User: The target is a DUF1090 domain-containing protein from Gilliamella: MKSAIRLLSKLSIITLVTAFSVNSYATSNDEYRGLTCDAKKQAIQTKINQAKTANNTNEVTGLEKALQEVNTNCKDETLEEKYKRIVVEKTQNVTDKTKELVEKTKEYAKDKLNANQDKIDALKSKLNDAEKELTEAKNNLADYYNKLKAK

The starting design is a 71-residue minibinder: SNNRTLEEVIAELDRDYKAVLDRLEELLERTKNTDSQEEADEIIEEFDKLDIRMIAVKNEFLQGIDDAFAQ

This is the structural model for those sequences.
Amino acid sequence: MKSAIRLLSKLSIITLVTAFSVNSYATSNDEYRGLTCDAKKQAIQTKINQAKTANNTNEVTGLEKALQEVNTNCKDETLEEKYKRIVVEKTQNVTDKTKELVEKTKEYAKDKLNANQDKIDALKSKLNDAEKELTEAKNNLADYYNKLKAK
Amino acid sequence: SNNRTLEEVIAELDRDYKAVLDRLEELLERTKNTDSQEEADEIIEEFDKLDIRMIAVKNEFLQGIDDAFAQ
């Protein structure tokens, strides 16, 4: 009975993580994440020029294809989208760390005398770090929002 | 009506998340003080409810951000 409950809980957590990762993952070059479309194009063009100087014809062909894909498909992330994305990422991280802490505390309750207190303390420290990152992201999002209203 | 500012949405998260952390600390204290298997089983059920509550707190916050920007 408890084994079936733990298995269902594990599947639910894995499903949430997988679904979030798949939905947020783009099939583009991770080296260029967070750049504007113009900055991405410039970075790829710089690498094309370097590959041409090195006579690396295969790399040039691959990079020219990547540049064409950016020219066709790239859309700039707005500041609103950027700040929201960062808050979503930090909120998910706090949520994950909080659930890890809850699970380790539950394991402590099951054993009562087991040595998980050190692990609980370590998770509390990691959670505190994640909370600080979320606070910064919330402040940056709020600053942007208030600037929109101030006009 | 549903006209929360972003600052109100953040304040609601801070309140609700603090309640989750306060409850977690309460359950830890009960765990330290219990010798009863029956009470231990009750505490384990409360940890499971807390997991569900944390997900709800996150989802309400993320929805509240979208609501604030739509206004």

Where does it sit?

Expert: Its two helices lie along a helical surface of the target, spanning roughly E80 to L148, where hydrophobic patches alternate with lysines and glutamates. All structures and binding outcomes here are computed, not measured. Each mutant is compared with the incumbent, the best design so far.

User: The first mutant combines L13Y and D51E. Binder L13, in helix 1, grazes target K138, while D51, in helix 2, lies near the like charge of target E103. Is the binder weaker or stronger?

Expert: Stronger, by prediction, so both mutations enter the incumbent. Y13 rests against target T91 and L134, and E51 reaches target V102 while staying near E103. Both larger side chains may fill gaps, but neither can take the credit alone.

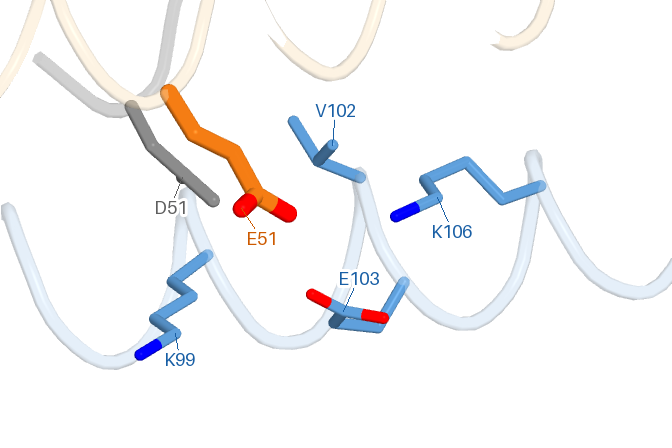
D51E near target K99, V102, E103 and K106, with the old side chain gray, the new one orange and target residues blue. The close-ups each come from a single predicted structure, whose polar contacts are dashed; the text goes by what most predictions agree on, which may be fewer bonds.

User: Y13 now touches target T91 and L134. Does Y13M improve binding, or is it a liability?

Expert: It is a predicted liability, and Y13 stays. Methionine only brushes target L134 and K138, suggesting that a broad ring fills this space better than a flexible chain.

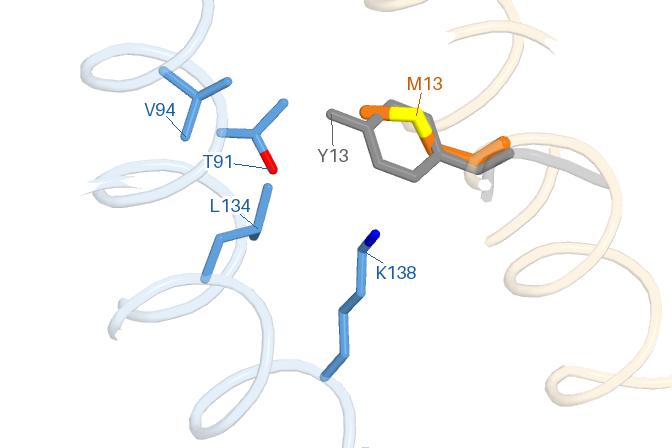
Y13M beside target T91, V94, L134 and K138.

User: K32, in helix 1, leans on target Y108. Would K32D be worth keeping?

Expert: Not especially; predicted binding barely changes, so K32 remains. Aspartate hydrogen-bonds to Y108, and binder L28 gains contact with that ring, but binder E25 loses its salt bridge to target K124. The gains and losses may cancel.

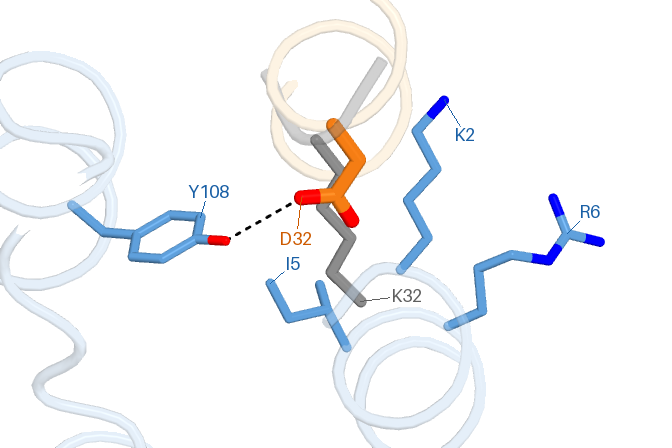
K32D with target Y108, K2, I5 and R6, the old binder overlaid on the new pose.

User: T5, in a binder loop, hardly reaches target Y145. Would T5A make a stronger or weaker candidate?

Expert: Neither; it seems equivalent in the predictions and is not adopted. Alanine is just as marginal against Y145, so this side chain probably contributes little.

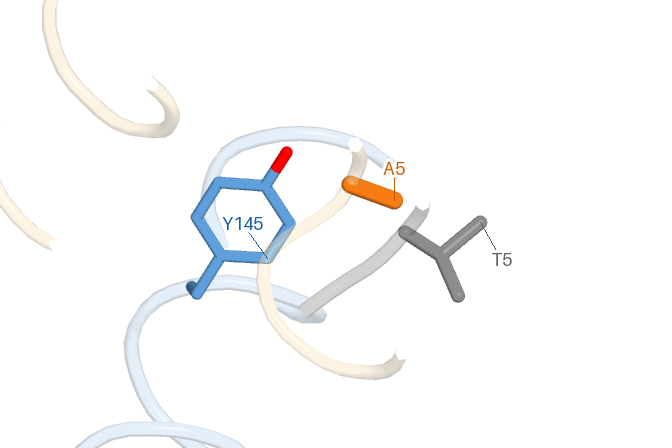
T5A beside target Y145.

User: I65, in helix 2, nestles against target I13, K84 and L141. How does I65D fare against the incumbent?

Expert: It is predicted to fare far worse, and I65 stays. The mutant cannot be placed reliably on the target, so its contacts are unknown. A likely cause is the cost of stripping water from a carboxylate in a hydrophobic patch.

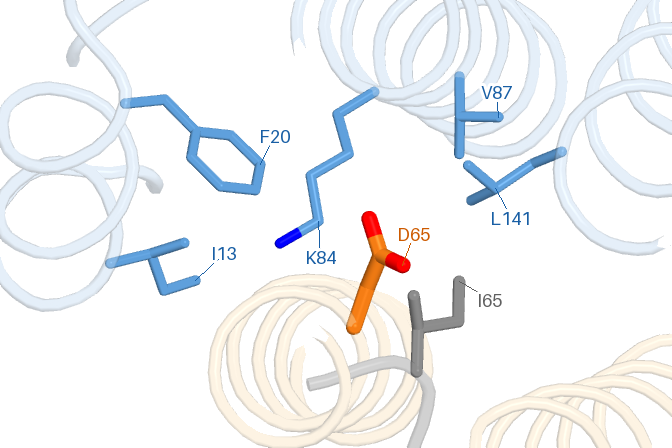
I65D with target I13, F20, K84, V87 and L141.

User: F47, in helix 2, lies against target V102, T105 and K106. Weaker or stronger with F47L?

Expert: Stronger in the predictions, and L47 is carried forward. Leucine keeps the same partners, while binder L28 gains target I120 and binder T31 gains a backbone hydrogen bond to target K112. The smaller side chain may let the neighboring helix settle more snugly.

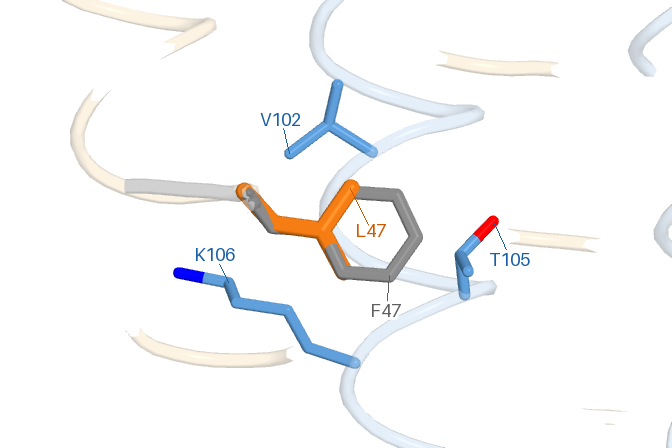
F47L against target V102, T105 and K106.

User: M54, in helix 2, contacts target T95, T98 and K99. Does M54Q help or hurt?

Expert: Neither; it is computed to be neutral, and M54 remains. Glutamine keeps T95 and T98, loses K99 and hydrogen-bonds to the T95 backbone. This partly polar patch seems to accept either of these similarly sized chains.

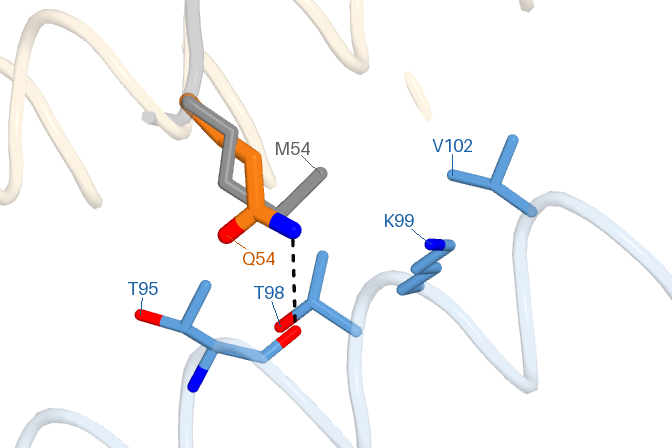
M54Q among target T95, T98, K99 and V102.

User: E51 touches target K99 and sits near the negative E103. Would E51K be worth adopting?

Expert: Not especially; modelled binding hardly moves, so E51 stays. Lysine meets target V102 and forms a salt bridge with E103, but also approaches the positive K106. It plausibly trades one repulsion for another.

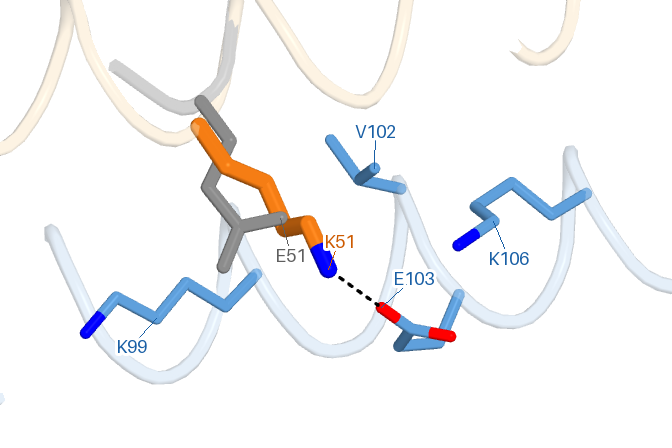
E51K near target K99, V102, E103 and K106.

User: In the incumbent's helix 1, Y13 contacts target L134 and N33 skims target K112. Would Y13W with N33Y be a stronger or weaker candidate?

Expert: The pair is predicted to be equivalent, and neither is kept. W13 lies against target T91 and L134, while Y33 still only skims K112. This fits position 13 accepting either ring, though the two effects are not separated.

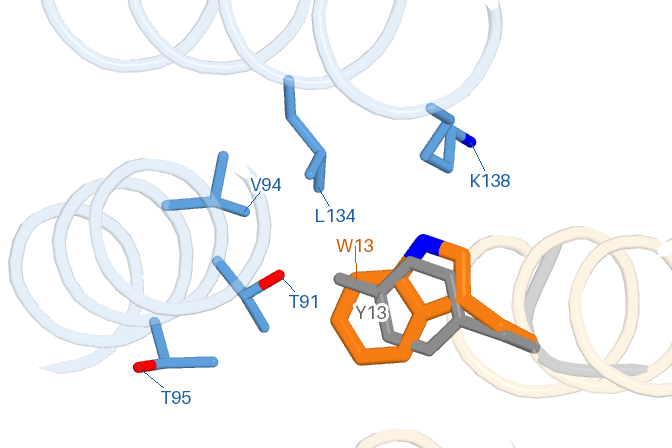
Y13W with target T91, V94, T95, L134 and K138.

User: F69, at the end of helix 2, spans target E80, K84, L141, Y144 and Y145. How does F69L compare?

Expert: It fares about equally in the predictions, and F69 remains. Leucine holds E80, K84 and L141 but gives up the tyrosines, which suggests that reaching those rings is dispensable.

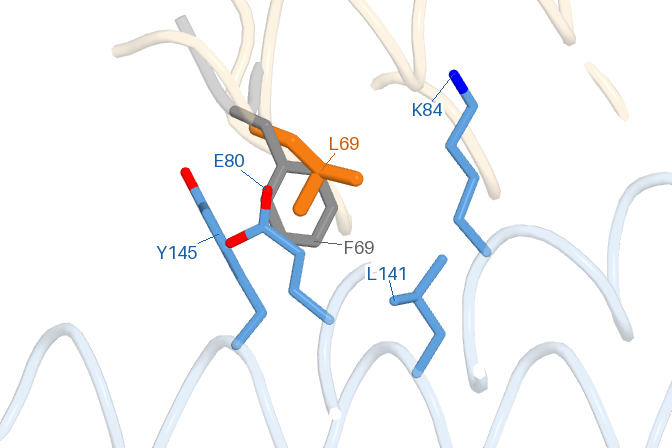
F69L with target E80, K84, L141 and Y145, the old binder overlaid on the new pose.

User: L21, in helix 1, makes only glancing contact with target T98, L127 and E131. Weaker or stronger with L21R?

Expert: Far stronger, by prediction, and R21 joins the incumbent. Arginine lies along target L127 and forms a salt bridge with E131, while binder Y17 switches its hydrogen bond from target T98 to E131. A long hydrocarbon stem with a positive tip appears well matched to a leucine beside a glutamate.

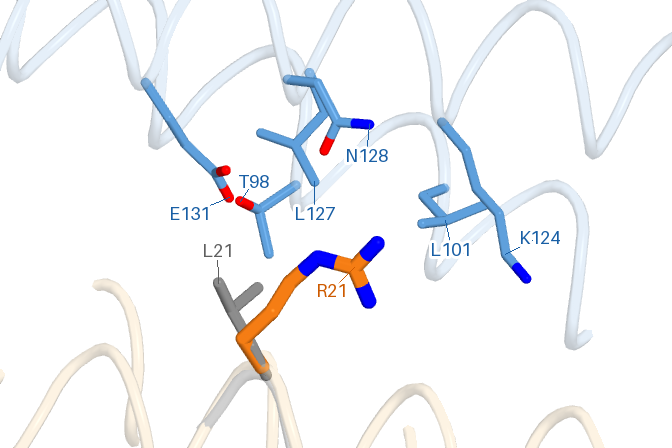
L21R among target T98, L101, K124, L127, N128 and E131.

User: A40, in helix 2, scarcely meets target A109. Is A40L an improvement or a liability?

Expert: It improves predicted binding and is carried forward. Leucine settles against target A109 and K112 with no contact changes elsewhere, so it probably fills space that alanine leaves empty.

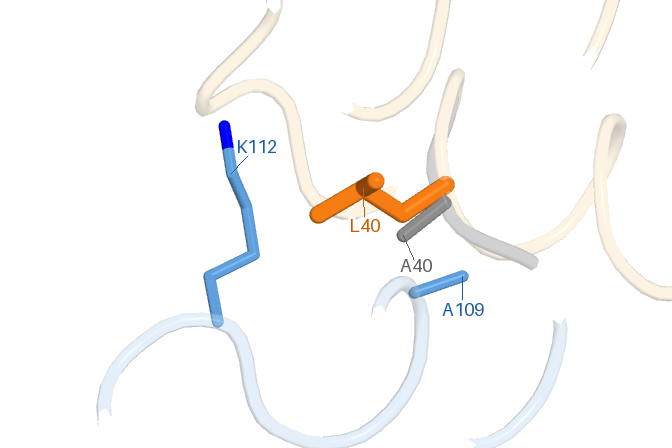
A40L beside target A109 and K112.

User: Binder Y17 touches target V94 and hydrogen-bonds to E131, while F69 covers target E80, K84, L141, Y144 and Y145. Would Y17V with F69K be worth keeping?

Expert: No, predicted binding declines sharply, and the incumbent stands. The pose shifts, V17 has no lasting contact, and K69 merely grazes target E80. Binder I10 and Y13 also lose their packing against target K138 and L134, respectively. Shortening position 17, charging position 69, or both could be responsible.

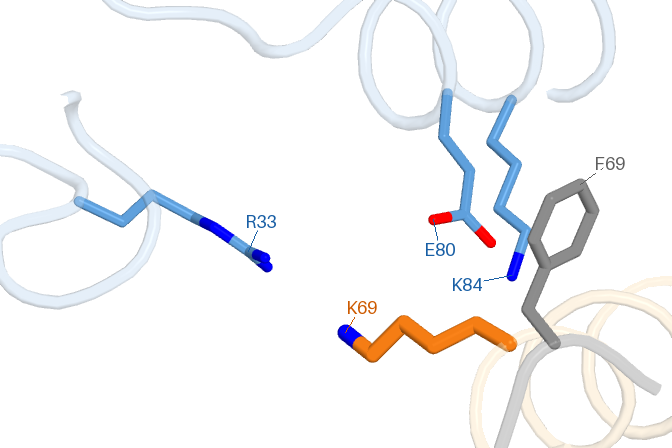
F69K with target R33, E80 and K84, the old binder overlaid on the new pose.

User: E25, in helix 1, forms a salt bridge with target K124. Would E25D be a stronger or weaker candidate?

Expert: Neither, as modelled, so E25 stays. The shorter aspartate hardly reaches K124, while binder R21 gains a hydrogen bond to target N128. Either the bridge adds little or the new bond offsets its loss.

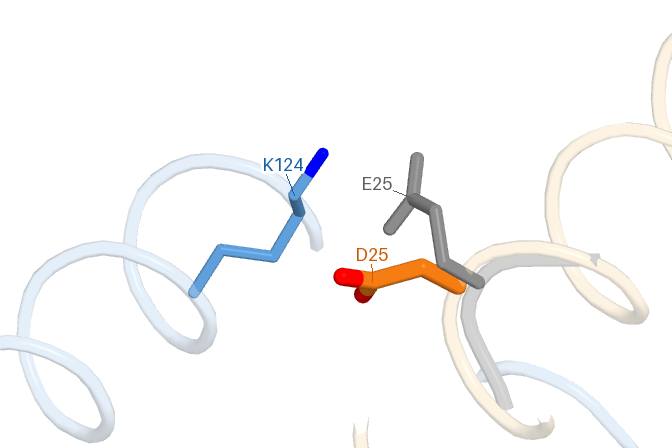
E25D beside target K124.

User: D66, in helix 2, pairs with the charge of target K84. How does D66R fare?

Expert: About equally, by prediction, and D66 remains. Arginine finds no stable partner on the target. The lost salt bridge may be worth little because water competes for both charges.

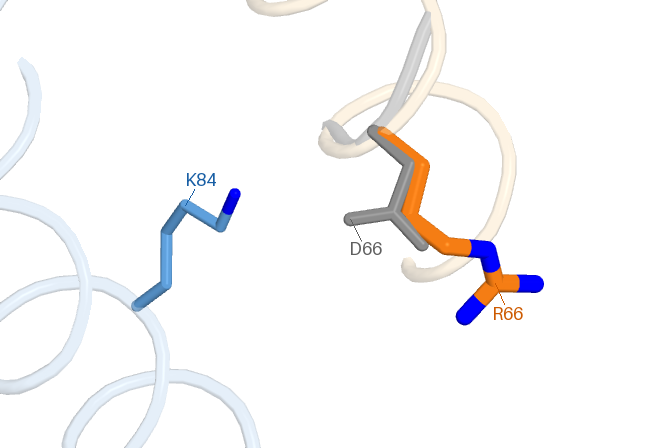
D66R beside target K84.

User: L28, in helix 1, sits among target T105, Y108 and I120. Weaker or stronger with L28V?

Expert: Far weaker in the predictions, so L28 stays. Valine retains only T105. Although still hydrophobic, it seems too short to span this pocket, and its branching near the backbone is also less suited to a helix.

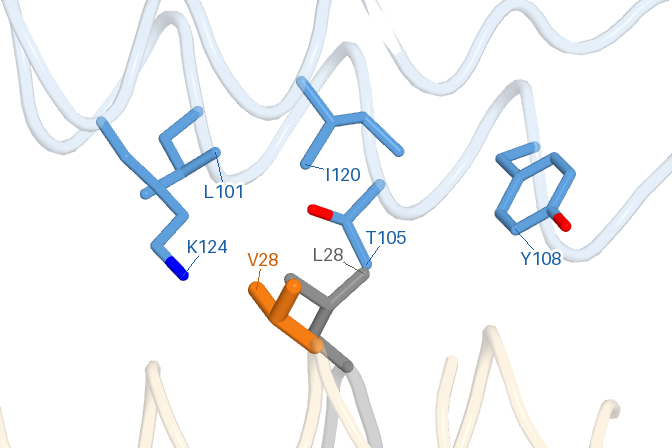
L28V among target L101, T105, Y108, I120 and K124.

User: F61, in helix 2, presses against target V87, T91 and K138. Does F61I improve binding, or is it a liability?

Expert: It is a large predicted liability, and F61 is retained. Isoleucine loses V87 and only brushes T91 and K138. The ring probably bridges the target's helices in a way the smaller, branched chain cannot.

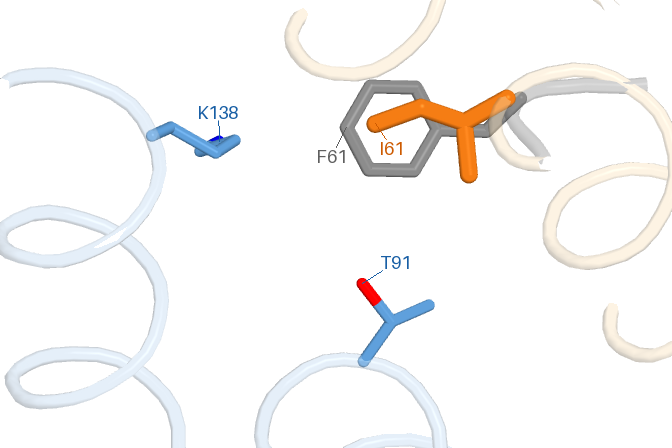
F61I with target T91 and K138, the old binder overlaid on the new pose.

User: Q37, in helix 2, has no persistent contact with the target. Would Q37E be worth keeping?

Expert: No, computed binding falls steeply, and Q37 stays. Glutamate has no persistent contact either. Elsewhere, binder Y17 gains a hydrogen bond to target T98, and binder K32 is no longer close to target K124. These contacts do not explain the decline.

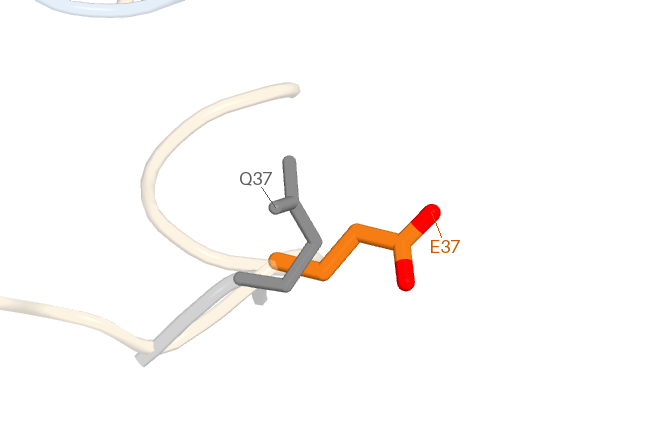
Q37E, with no target residue near enough to be drawn.

User: L62, in helix 2, rests on target V88 and T91. Would L62K be a stronger or weaker candidate?

Expert: Neither; it is predicted to be equivalent, and L62 remains. Lysine loses T91 but keeps V88, perhaps because its hydrocarbon stem can stand in for leucine.

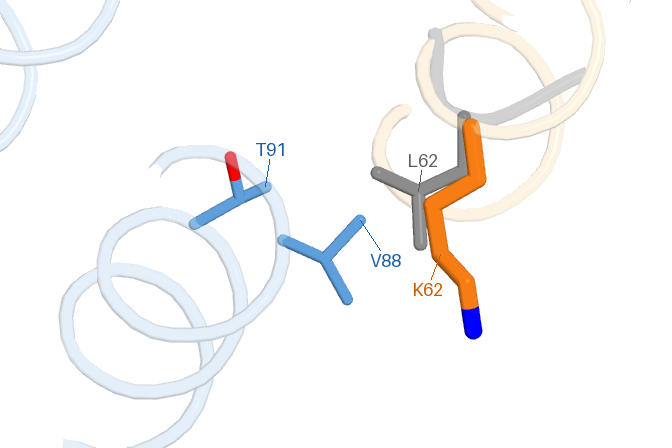
L62K beside target V88 and T91.

User: Which design ranks best overall?

Expert: The one carrying L13Y, L21R, A40L, F47L and D51E. It is predicted to bind far better than the start, with a confidently modelled interface.

Its sequence is: SNNRTLEEVIAEYDRDYKAVRDRLEELLERTKNTDSQEELDEIIEELDKLEIRMIAVKNEFLQGIDDAFAQ

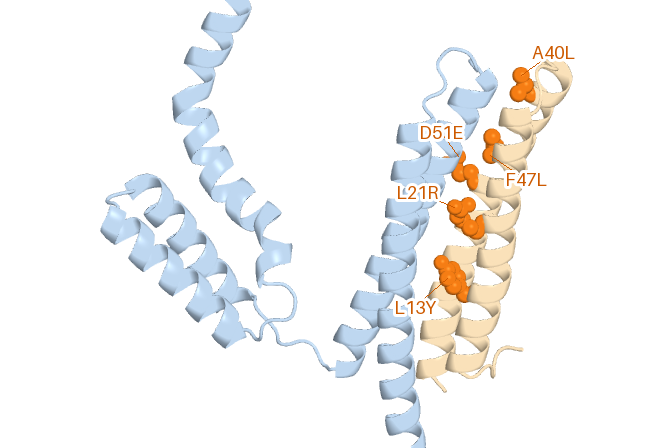
The final complex, with the target pale blue, the binder pale orange and side chains that differ from the start as orange spheres.

User: What does this target want from a binder?

Expert: The predictions favor hydrophobic side chains sized to their sites: binder L28 among target T105, Y108 and I120, F61 across target V87, T91 and K138, and I65 against target K84 and L141. Bigger is not always better, since leucine is preferred both to alanine at binder position 40 and to phenylalanine at 47.

They also favor an aromatic ring at binder position 13, beside target L134, and especially arginine at 21, which combines packing on target L127 with a salt bridge to E131. Salt bridges elsewhere seem less decisive, as adding one at binder position 51 or losing one at 25 or 66 barely alters predicted binding. Positions 5, 32, 54 and 62 tolerate the replacements tried, and 69 accepts leucine.

The predictions argue against shortening binder L28, replacing the rings at 13 and 61 with aliphatic chains, or putting an acid at 65. They also disfavor Y17V together with F69K and, for reasons the contacts leave open, Q37E.